# Reshaping a nanobody interface against a bacterial DUF302 protein

A surface that mixes charged and greasy side chains poses a difficult chemical problem. A binder must cover the nonpolar patches while supplying partners for any charges it takes out of water. The target here, a bacterial DUF302 domain-containing protein, presents such a surface: a helix bearing both acidic and basic residues, beside a strand that runs from hydrophobic to acidic. All structures and binding outcomes described here come from computation, not measurement.

Target sequence: MDLQTPYAFGKTVQSSFEETETKVRKELLQEGFGILTEIDVSRKFKEKLDRNFRKYVILGACNPAMAWEAFARELNIGTLLPCNVVVYETDDGSTAVMIMDPVAALALIGNPEISQLAGKVREKMERVLSVL

Starting nanobody sequence: QVQLQESGGGLVQAGGSLRLSCTASGRTISDYYMGWFRQAPGKEREFVATVSSIGGDTDYADSVKGRFTISRDNAKNTVYLQMNSLKPEDTAVYYCAATFSRYARKEKLYVYWGQGTQVTVSS

The two are predicted to dock like this:
Amino acid sequence: MDLQTPYAFGKTVQSSFEETETKVRKELLQEGFGILTEIDVSRKFKEKLDRNFRKYVILGACNPAMAWEAFARELNIGTLLPCNVVVYETDDGSTAVMIMDPVAALALIGNPEISQLAGKVREKMERVLSVL
Amino acid sequence: QVQLQESGGGLVQAGGSLRLSCTASGRTISDYYMGWFRQAPGKEREFVATVSSIGGDTDYADSVKGRFTISRDNAKNTVYLQMNSLKPEDTAVYYCAATFSRYARKEKLYVYWGQGTQVTVSS
């Protein structure tokens, strides 16, 4: 099932949380995106608040060549990067994968060269989603 | 896509030390969780240690905690297992492996495996 917000796009899949996260990492790497950061949100809420939260991970995905081009055009773009991909368990036991929409988010910069680069990133992310 | 080659195995007396190396080719190990597993004769392969792709976090099987240390050197594309205070029950073939998954105790999620190196600990 395809999902969209003003700032993100993705889908739900029937695979488990763990299988889906593993496949997301693999498919991102095949499109040139390594994971630079990872935040296990469920674990953080348990550690900091002693509260249970659904399985939820934030992965900071980065394509180094595209990031290099982005920083060359807008040094402060690091406040909007890396591109976050989130994986979480839904209420019905399926798994959601949601990706920050770089076209929408980076439009705030107002730079056509950044918007063009964002379009290329979105195409790669759409390919990642298509094989999940 | 990733080829893994273990080295450094051999015969060692109980109480001794040995360092295993695992050199990767084909791709850098920087994007993978790396792990060591071992299989004694007639037993199932078991988890030994893992080191994360980000931040260098480590995890160990209870049977080796305090005696074994996993480390990685991404510049040399190599993972190490330092084994101290060895016991005869550590005798096994040791395998290096790589996974995309942060659930790195789970053998079934590892996708690249070395051929293994024999460690024999005599009493």

Residues are numbered sequentially along each chain, without an antibody numbering scheme. The nanobody starts with its CDR3 loop along the helix, CDR2 against the strand, and CDR1 touching both. Each design is compared with the parent sequence, meaning the best one so far.

## Design 1: Ser53 to Gln

The Ser53 to Gln variant is predicted to behave as a compromised binder. Ser53, in CDR2, has no persistent contact with the target, and with glutamine the nanobody cannot be placed confidently. The contacts offer no explanation, though the longer side chain may lack room. Serine stays.

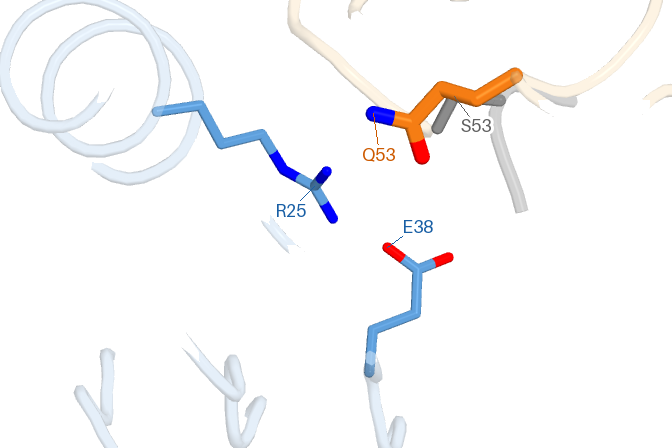
Ser53 to Gln near target Arg25 and Glu38, with the old side chain in gray, the new one in orange and target residues in blue. These views use one predicted model apiece and draw its polar contacts as dashes; the text counts only contacts that most of the models share.

## Design 2: Ile54 to Val

Grafting Ile54 to Val onto the parent sequence improves its predicted grip. In CDR2, isoleucine lies against target Ile35, Leu36, Thr37 and Glu38. Valine keeps all but Thr37, and neighboring Ser53 gains a hydrogen bond to target Arg25. Shedding one carbon while keeping the branched shape may let the loop settle more comfortably. Val54 is carried forward.

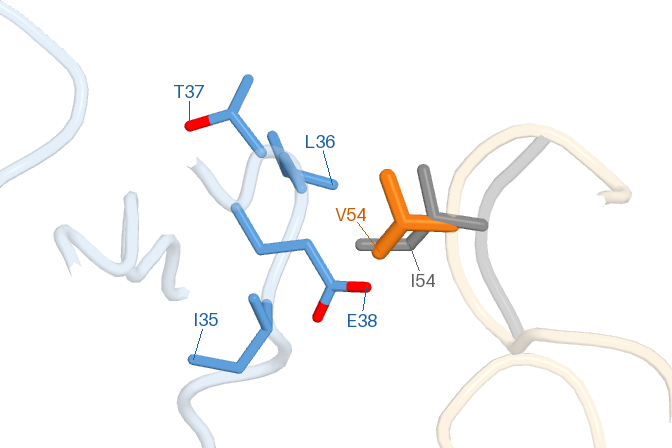
Ile54 to Val beside target Ile35, Leu36, Thr37 and Glu38.

## Design 3: Ser53 to Leu and Tyr103 to Asp

The binder with Ser53 to Leu and Tyr103 to Asp is predicted to underperform the parent sequence by a wide margin. No reliable binding arrangement emerges. Leucine cannot reproduce serine's hydrogen bond to target Arg25, while aspartate puts a negative charge where CDR3's Tyr103 rested against target Glu18. Either could be responsible, and neither is kept.

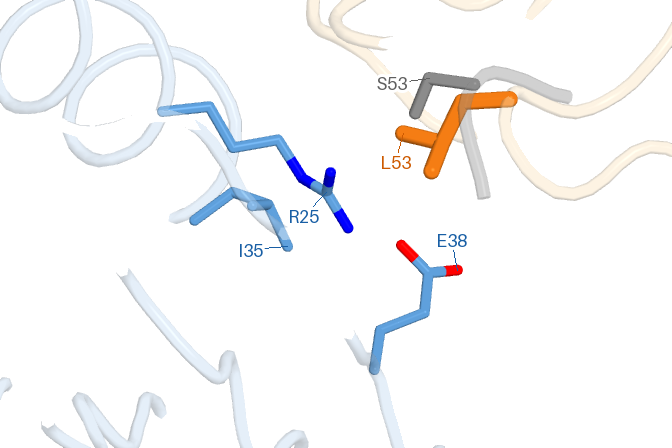
Ser53 to Leu near target Arg25, Ile35 and Glu38.

## Design 4: Leu109 to Tyr

For Leu109 to Tyr, predicted binding is much stronger than that of the parent sequence. Leucine at this CDR3 position makes no lasting target contact. Tyrosine hydrogen-bonds to target Glu18 and lies against Thr22. Its ring and hydroxyl plausibly supply both the reach and the hydrogen-bond donor needed to engage this acidic end of the helix. Tyr109 joins the parent sequence.

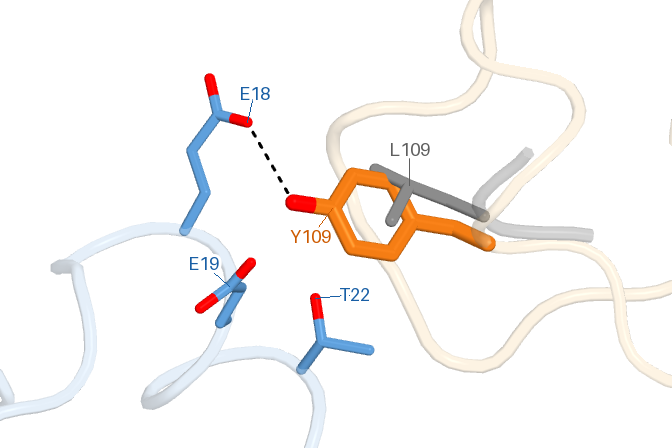
Leu109 to Tyr near target Glu18, Glu19 and Thr22.

## Design 5: Asp31 to Trp and Ser53 to Gln

Next to the parent sequence, the variant with Asp31 to Trp and Ser53 to Gln is expected to bind far worse. In CDR1, tryptophan extends aspartate's contact with target Leu29 to Gly34 and Pro64. Gln53 only grazes Arg25 and Ile35, much as serine grazed Arg25 and Glu38. Meanwhile, binder Tyr33 loses its packing against Glu38, and Val54 leaves Ile35. Gln53 is a suspect, having already fared poorly alone, but tryptophan's own effect is not isolated. The pair is discarded.

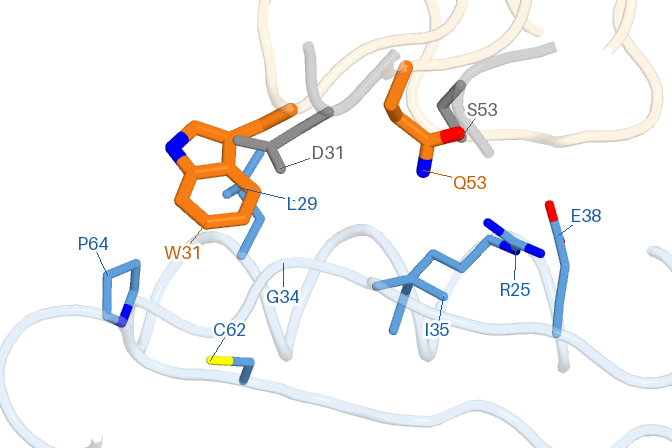
Asp31 to Trp and Ser53 to Gln, with target Arg25, Leu29, Gly34, Ile35, Glu38 and Pro64.

## Design 6: Phe100 to Tyr and Tyr103 to Arg

The variant combining Phe100 to Tyr and Tyr103 to Arg behaves as a severely compromised binder in the prediction. In the parent's CDR3, Phe100 covers target Arg25, Lys26 and Leu29, and Tyr103 meets Phe17 and Glu18. The variant has no dependable modelled position, so the cause is uncertain. Although arginine might seem suited to nearby glutamates, it sacrifices an aromatic ring, and the added hydroxyl at position 100 may also fit badly. Both are dropped.

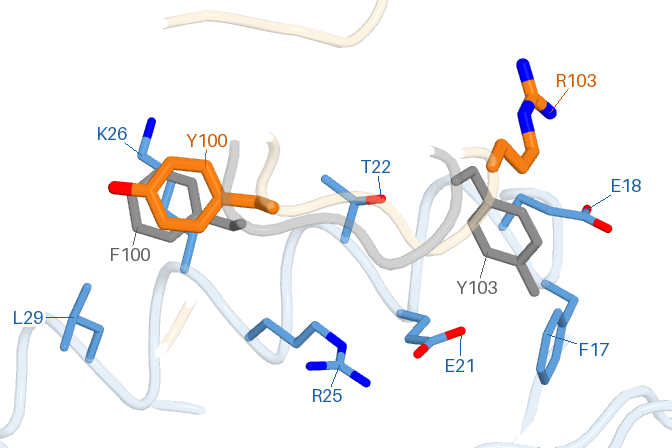
Phe100 to Tyr and Tyr103 to Arg, with target Phe17, Glu18, Arg25, Lys26 and Leu29.

## Design 7: Tyr33 to Asp and Tyr109 to His

Introducing Tyr33 to Asp and Tyr109 to His greatly loosens the predicted grip. Tyr33, in CDR1, hydrogen-bonds to and rests on target Glu38, while Tyr109 engages Glu18 and Thr22. Neither shorter replacement holds a target contact. Binder Ser101 also loses its packing on Thr22, Tyr103 its packing on Glu18, and Lys106 its salt bridge to Glu18. A new contact between binder Arg27 and target Leu29 evidently does not compensate. Both tyrosines remain.

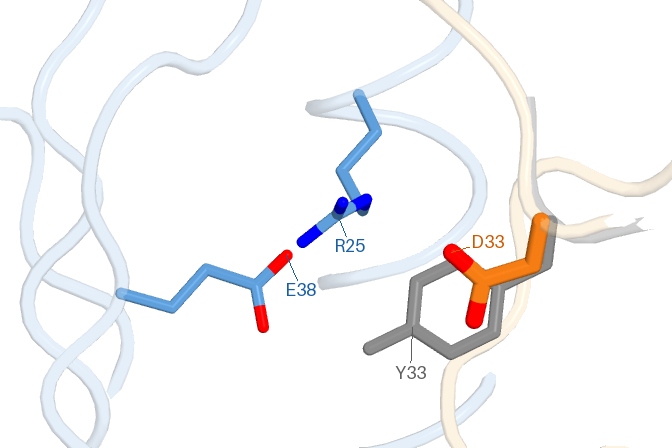
Tyr33 to Asp near target Arg25 and Glu38.

## Design 8: Val54 to Met

The binder with Val54 to Met is predicted to underperform the parent sequence. Valine here touches the target strand from Ile35 to Glu38, whereas methionine finds no stable contact, and binder Tyr33 stops packing against Glu38. Hydrophobicity alone seems insufficient: a compact, branched side chain probably fits better than a long, flexible one. Valine is retained.

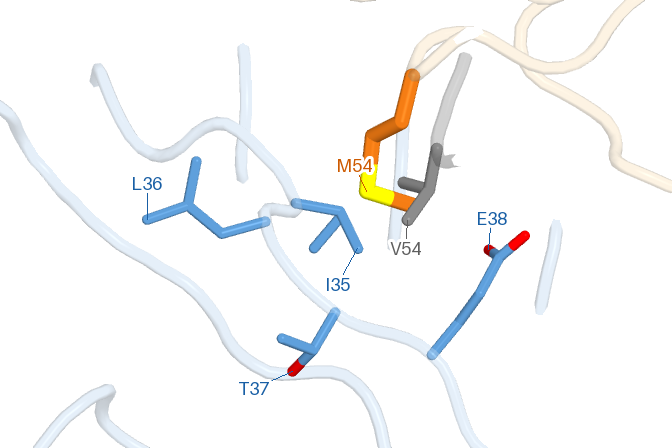
Val54 to Met beside target Ile35, Leu36, Thr37 and Glu38.

## Design 9: Phe100 to Val and Val111 to Asp

With Phe100 to Val and Val111 to Asp, computed binding is stronger than in the parent sequence. Val100 gives up phenylalanine's contact with target Leu29 but stays against Arg25 and Lys26, and its backbone now hydrogen-bonds to Arg25. Position 111, also in CDR3 and previously unengaged, forms a salt bridge with Lys26. Binder Lys106 gains packing on Glu18, while Tyr33 loses packing on Glu38. A closer backbone approach and a complementary charge could both help, and their shares cannot be separated. Both are carried forward.

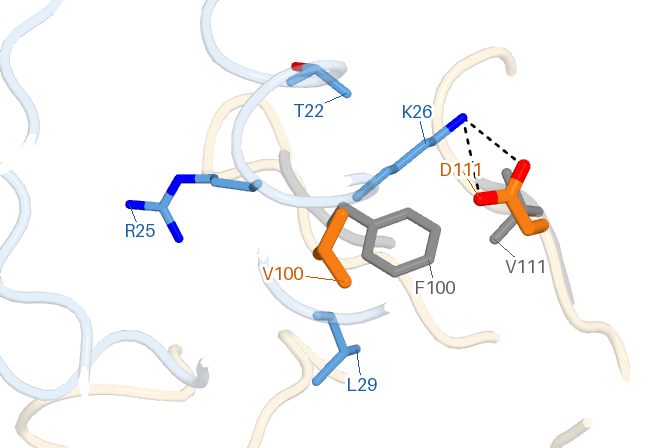
Phe100 to Val and Val111 to Asp, with target Thr22, Arg25, Lys26 and Leu29.

## Design 10: Tyr33 to Asn and Val54 to Tyr

Next to the parent sequence, the variant with Tyr33 to Asn and Val54 to Tyr is predicted to bind worse. Asparagine, probably too short, loses the hydrogen bond to target Glu38. Tyr54 touches Leu36 and Thr37, where valine touched Ile35, Leu36 and Glu38. The bond from the binder's Val100 backbone to Arg25 also disappears, suggesting a disturbance that reaches CDR3. Neither replacement is adopted.

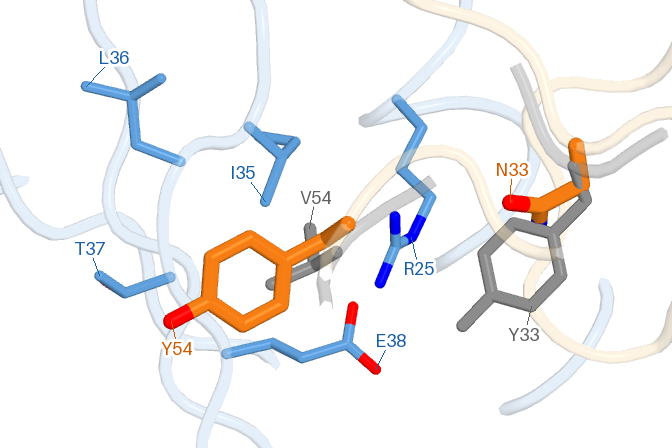
Tyr33 to Asn and Val54 to Tyr, with target Arg25 and Ile35 through Glu38.

## Design 11: Asp31 to Trp and Gly55 to Asn

The variant with Asp31 to Trp and Gly55 to Asn is modelled as an improved binder. Aspartate touches only target Leu29, but tryptophan spreads across Leu29, Gly34, Leu36 and Pro64, a nonpolar patch suited to its broad ring. Position 55, in CDR2, has no sustained target contact before or after. Binder Tyr103 gains packing on Glu21, while Val54 leaves Leu36. The contacts point to tryptophan, although Asn55 could act through loop shape. The result also strengthens the suspicion against Gln53 in design 5. Both replacements enter the parent sequence.

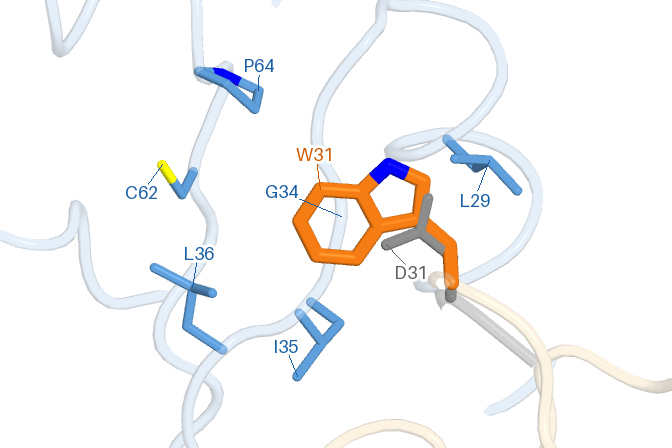
Asp31 to Trp, with target Leu29, Gly34, Leu36 and Pro64.

## Design 12: Tyr32 to Gly

Placing Tyr32 to Gly in the parent sequence sharply loosens its predicted grip. Glycine abandons tyrosine's contact with target Leu29, and the losses spread. Binder Trp31 also leaves Leu29, Tyr33 loses its hydrogen bond to Glu38, and Tyr103 its packing on Glu21. The ring probably braces CDR1, which flexible glycine cannot do. Tyr32 stays.

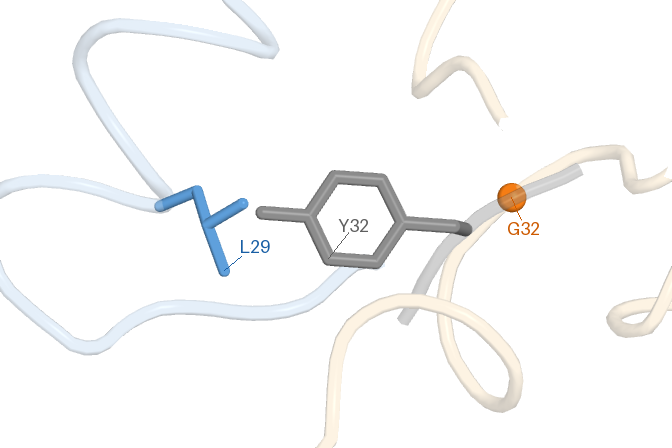
Tyr32 to Gly beside target Leu29.

## Design 13: Ser101 to Gln

The binder with Ser101 to Gln is expected to fall far short of the parent sequence. This CDR3 serine sits against target Thr22 and hydrogen-bonds to it. With glutamine, the arrangement of the complex becomes uncertain. Since both side chains can hydrogen-bond, crowding against the helix is a plausible cause. Serine is kept.

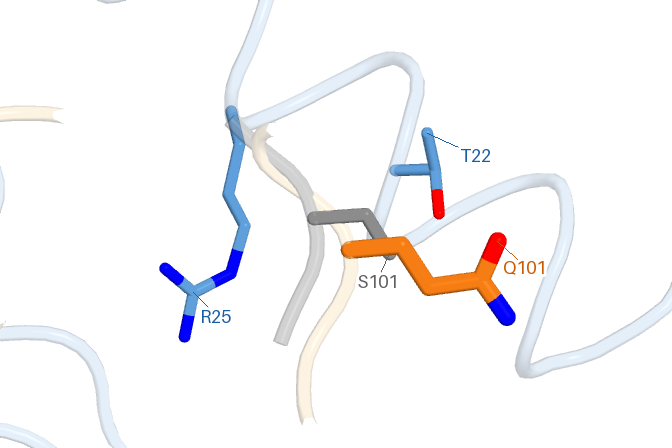
Ser101 to Gln near target Thr22 and Arg25.

## Design 14: Tyr33 to Ser and Val54 to Tyr

For Tyr33 to Ser with Val54 to Tyr, predicted binding is much weaker than that of the parent sequence. Serine has a hydroxyl but apparently lacks the reach to bond with target Glu38. Tyr54 adds Leu36 to valine's contacts with Thr37 and Glu38, yet binder Val100 loses its backbone bond to Arg25 and Tyr103 its packing on Glu21. As in design 10, the blame cannot be divided, and the pair is set aside.

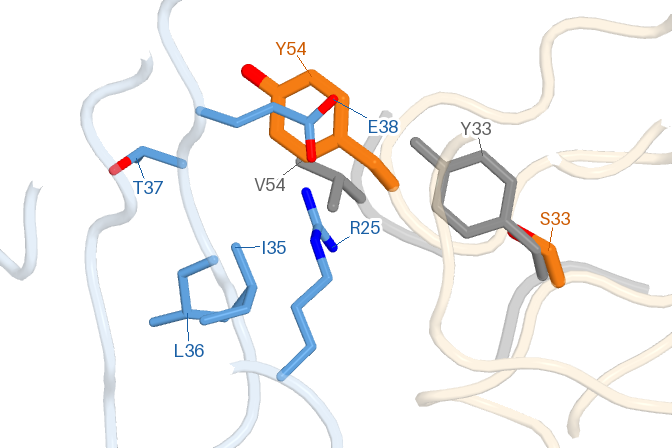
Tyr33 to Ser and Val54 to Tyr, with target Arg25 and Ile35 through Glu38.

## Design 15: Tyr103 to Phe

Next to the parent sequence, the Tyr103 to Phe variant is predicted to bind about equally well. Phenylalanine gives up the hydrogen bond to target Glu21, keeps the packing against Glu18 and Glu21, and adds Phe17. The ring appears to matter more than the hydroxyl, consistent with the poor showing of the designs containing Asp103 or Arg103. The parent keeps tyrosine.

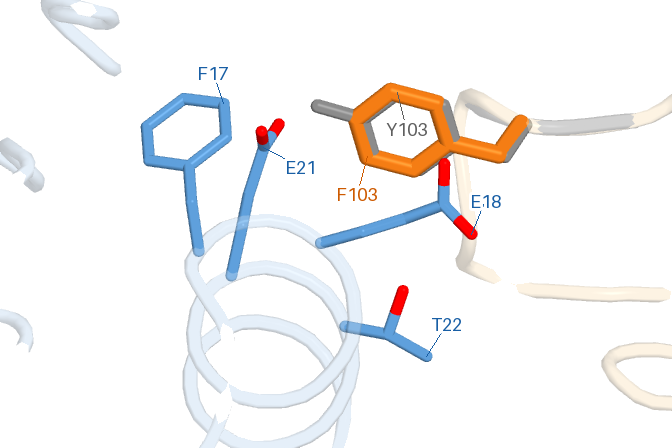
Tyr103 to Phe, with target Phe17, Glu18, Glu21 and Thr22.

## Design 16: Arg102 to Asn

The Arg102 to Asn variant is modelled as a compromised binder. This CDR3 arginine forms salt bridges with target Glu21 and Asp40 and lies against Glu21, Arg25, Glu38 and Val57. Asparagine keeps only a hydrogen bond to Glu21 and contact with Arg25, and binder Val100 loses its backbone bond to Arg25. Arginine's reach and charge pairing seem to outweigh any repulsion from nearby Arg25. Arg102 remains.

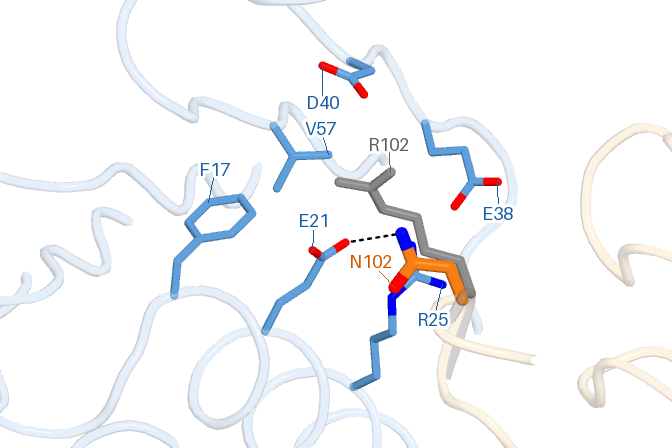
Arg102 to Asn, with target Glu21, Arg25, Glu38, Asp40 and Val57.

## The final sequence

The best overall is design 11, which carries Asp31 to Trp, Ile54 to Val, Gly55 to Asn, Phe100 to Val, Leu109 to Tyr and Val111 to Asp. It is predicted to bind far better than the starting nanobody, through a confidently modelled interface.

Final nanobody sequence: QVQLQESGGGLVQAGGSLRLSCTASGRTISWYYMGWFRQAPGKEREFVATVSSVNGDTDYADSVKGRFTISRDNAKNTVYLQMNSLKPEDTAVYYCAATVSRYARKEKYYDYWGQGTQVTVSS

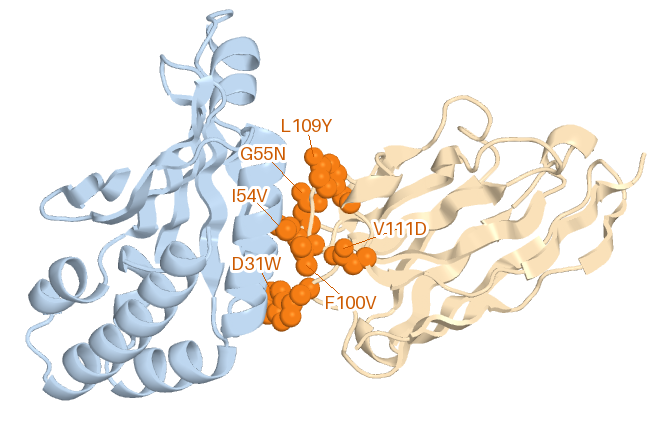
The final complex, with the target in pale blue, the binder in pale orange and the side chains that differ from the start as orange spheres.

## What this target asks of a binder

Along the helix, the predictions favor a CDR3 that matches each local charge. Binder Tyr109 and Lys106 engage target Glu18, Arg102 links Glu21 with Asp40, and Asp111 pairs with Lys26. Between these, a small serine at 101 meets Thr22, and an aromatic ring at 103, either tyrosine or phenylalanine, covers Glu18 and Glu21. Val100, tested only together with Asp111, bonds to Arg25 through its backbone.

Toward the strand, they favor aromatic residues in CDR1 and compact ones in CDR2. Binder Trp31, adopted together with Asn55, covers the nonpolar patch around target Leu29, Tyr32 rests on that leucine, and Tyr33 reaches Glu38. Position 54 does best with valine, and position 53 with serine.

The predictions argue against longer side chains at 53, 54 and 101, glycine at 32, and a short neutral residue at 102. Short replacements at 33, charged ones at 103 and histidine at 109 also look unfavorable, though each appears only alongside another replacement. Added bulk is favored where it seems to reach open surface without dislodging neighboring contacts.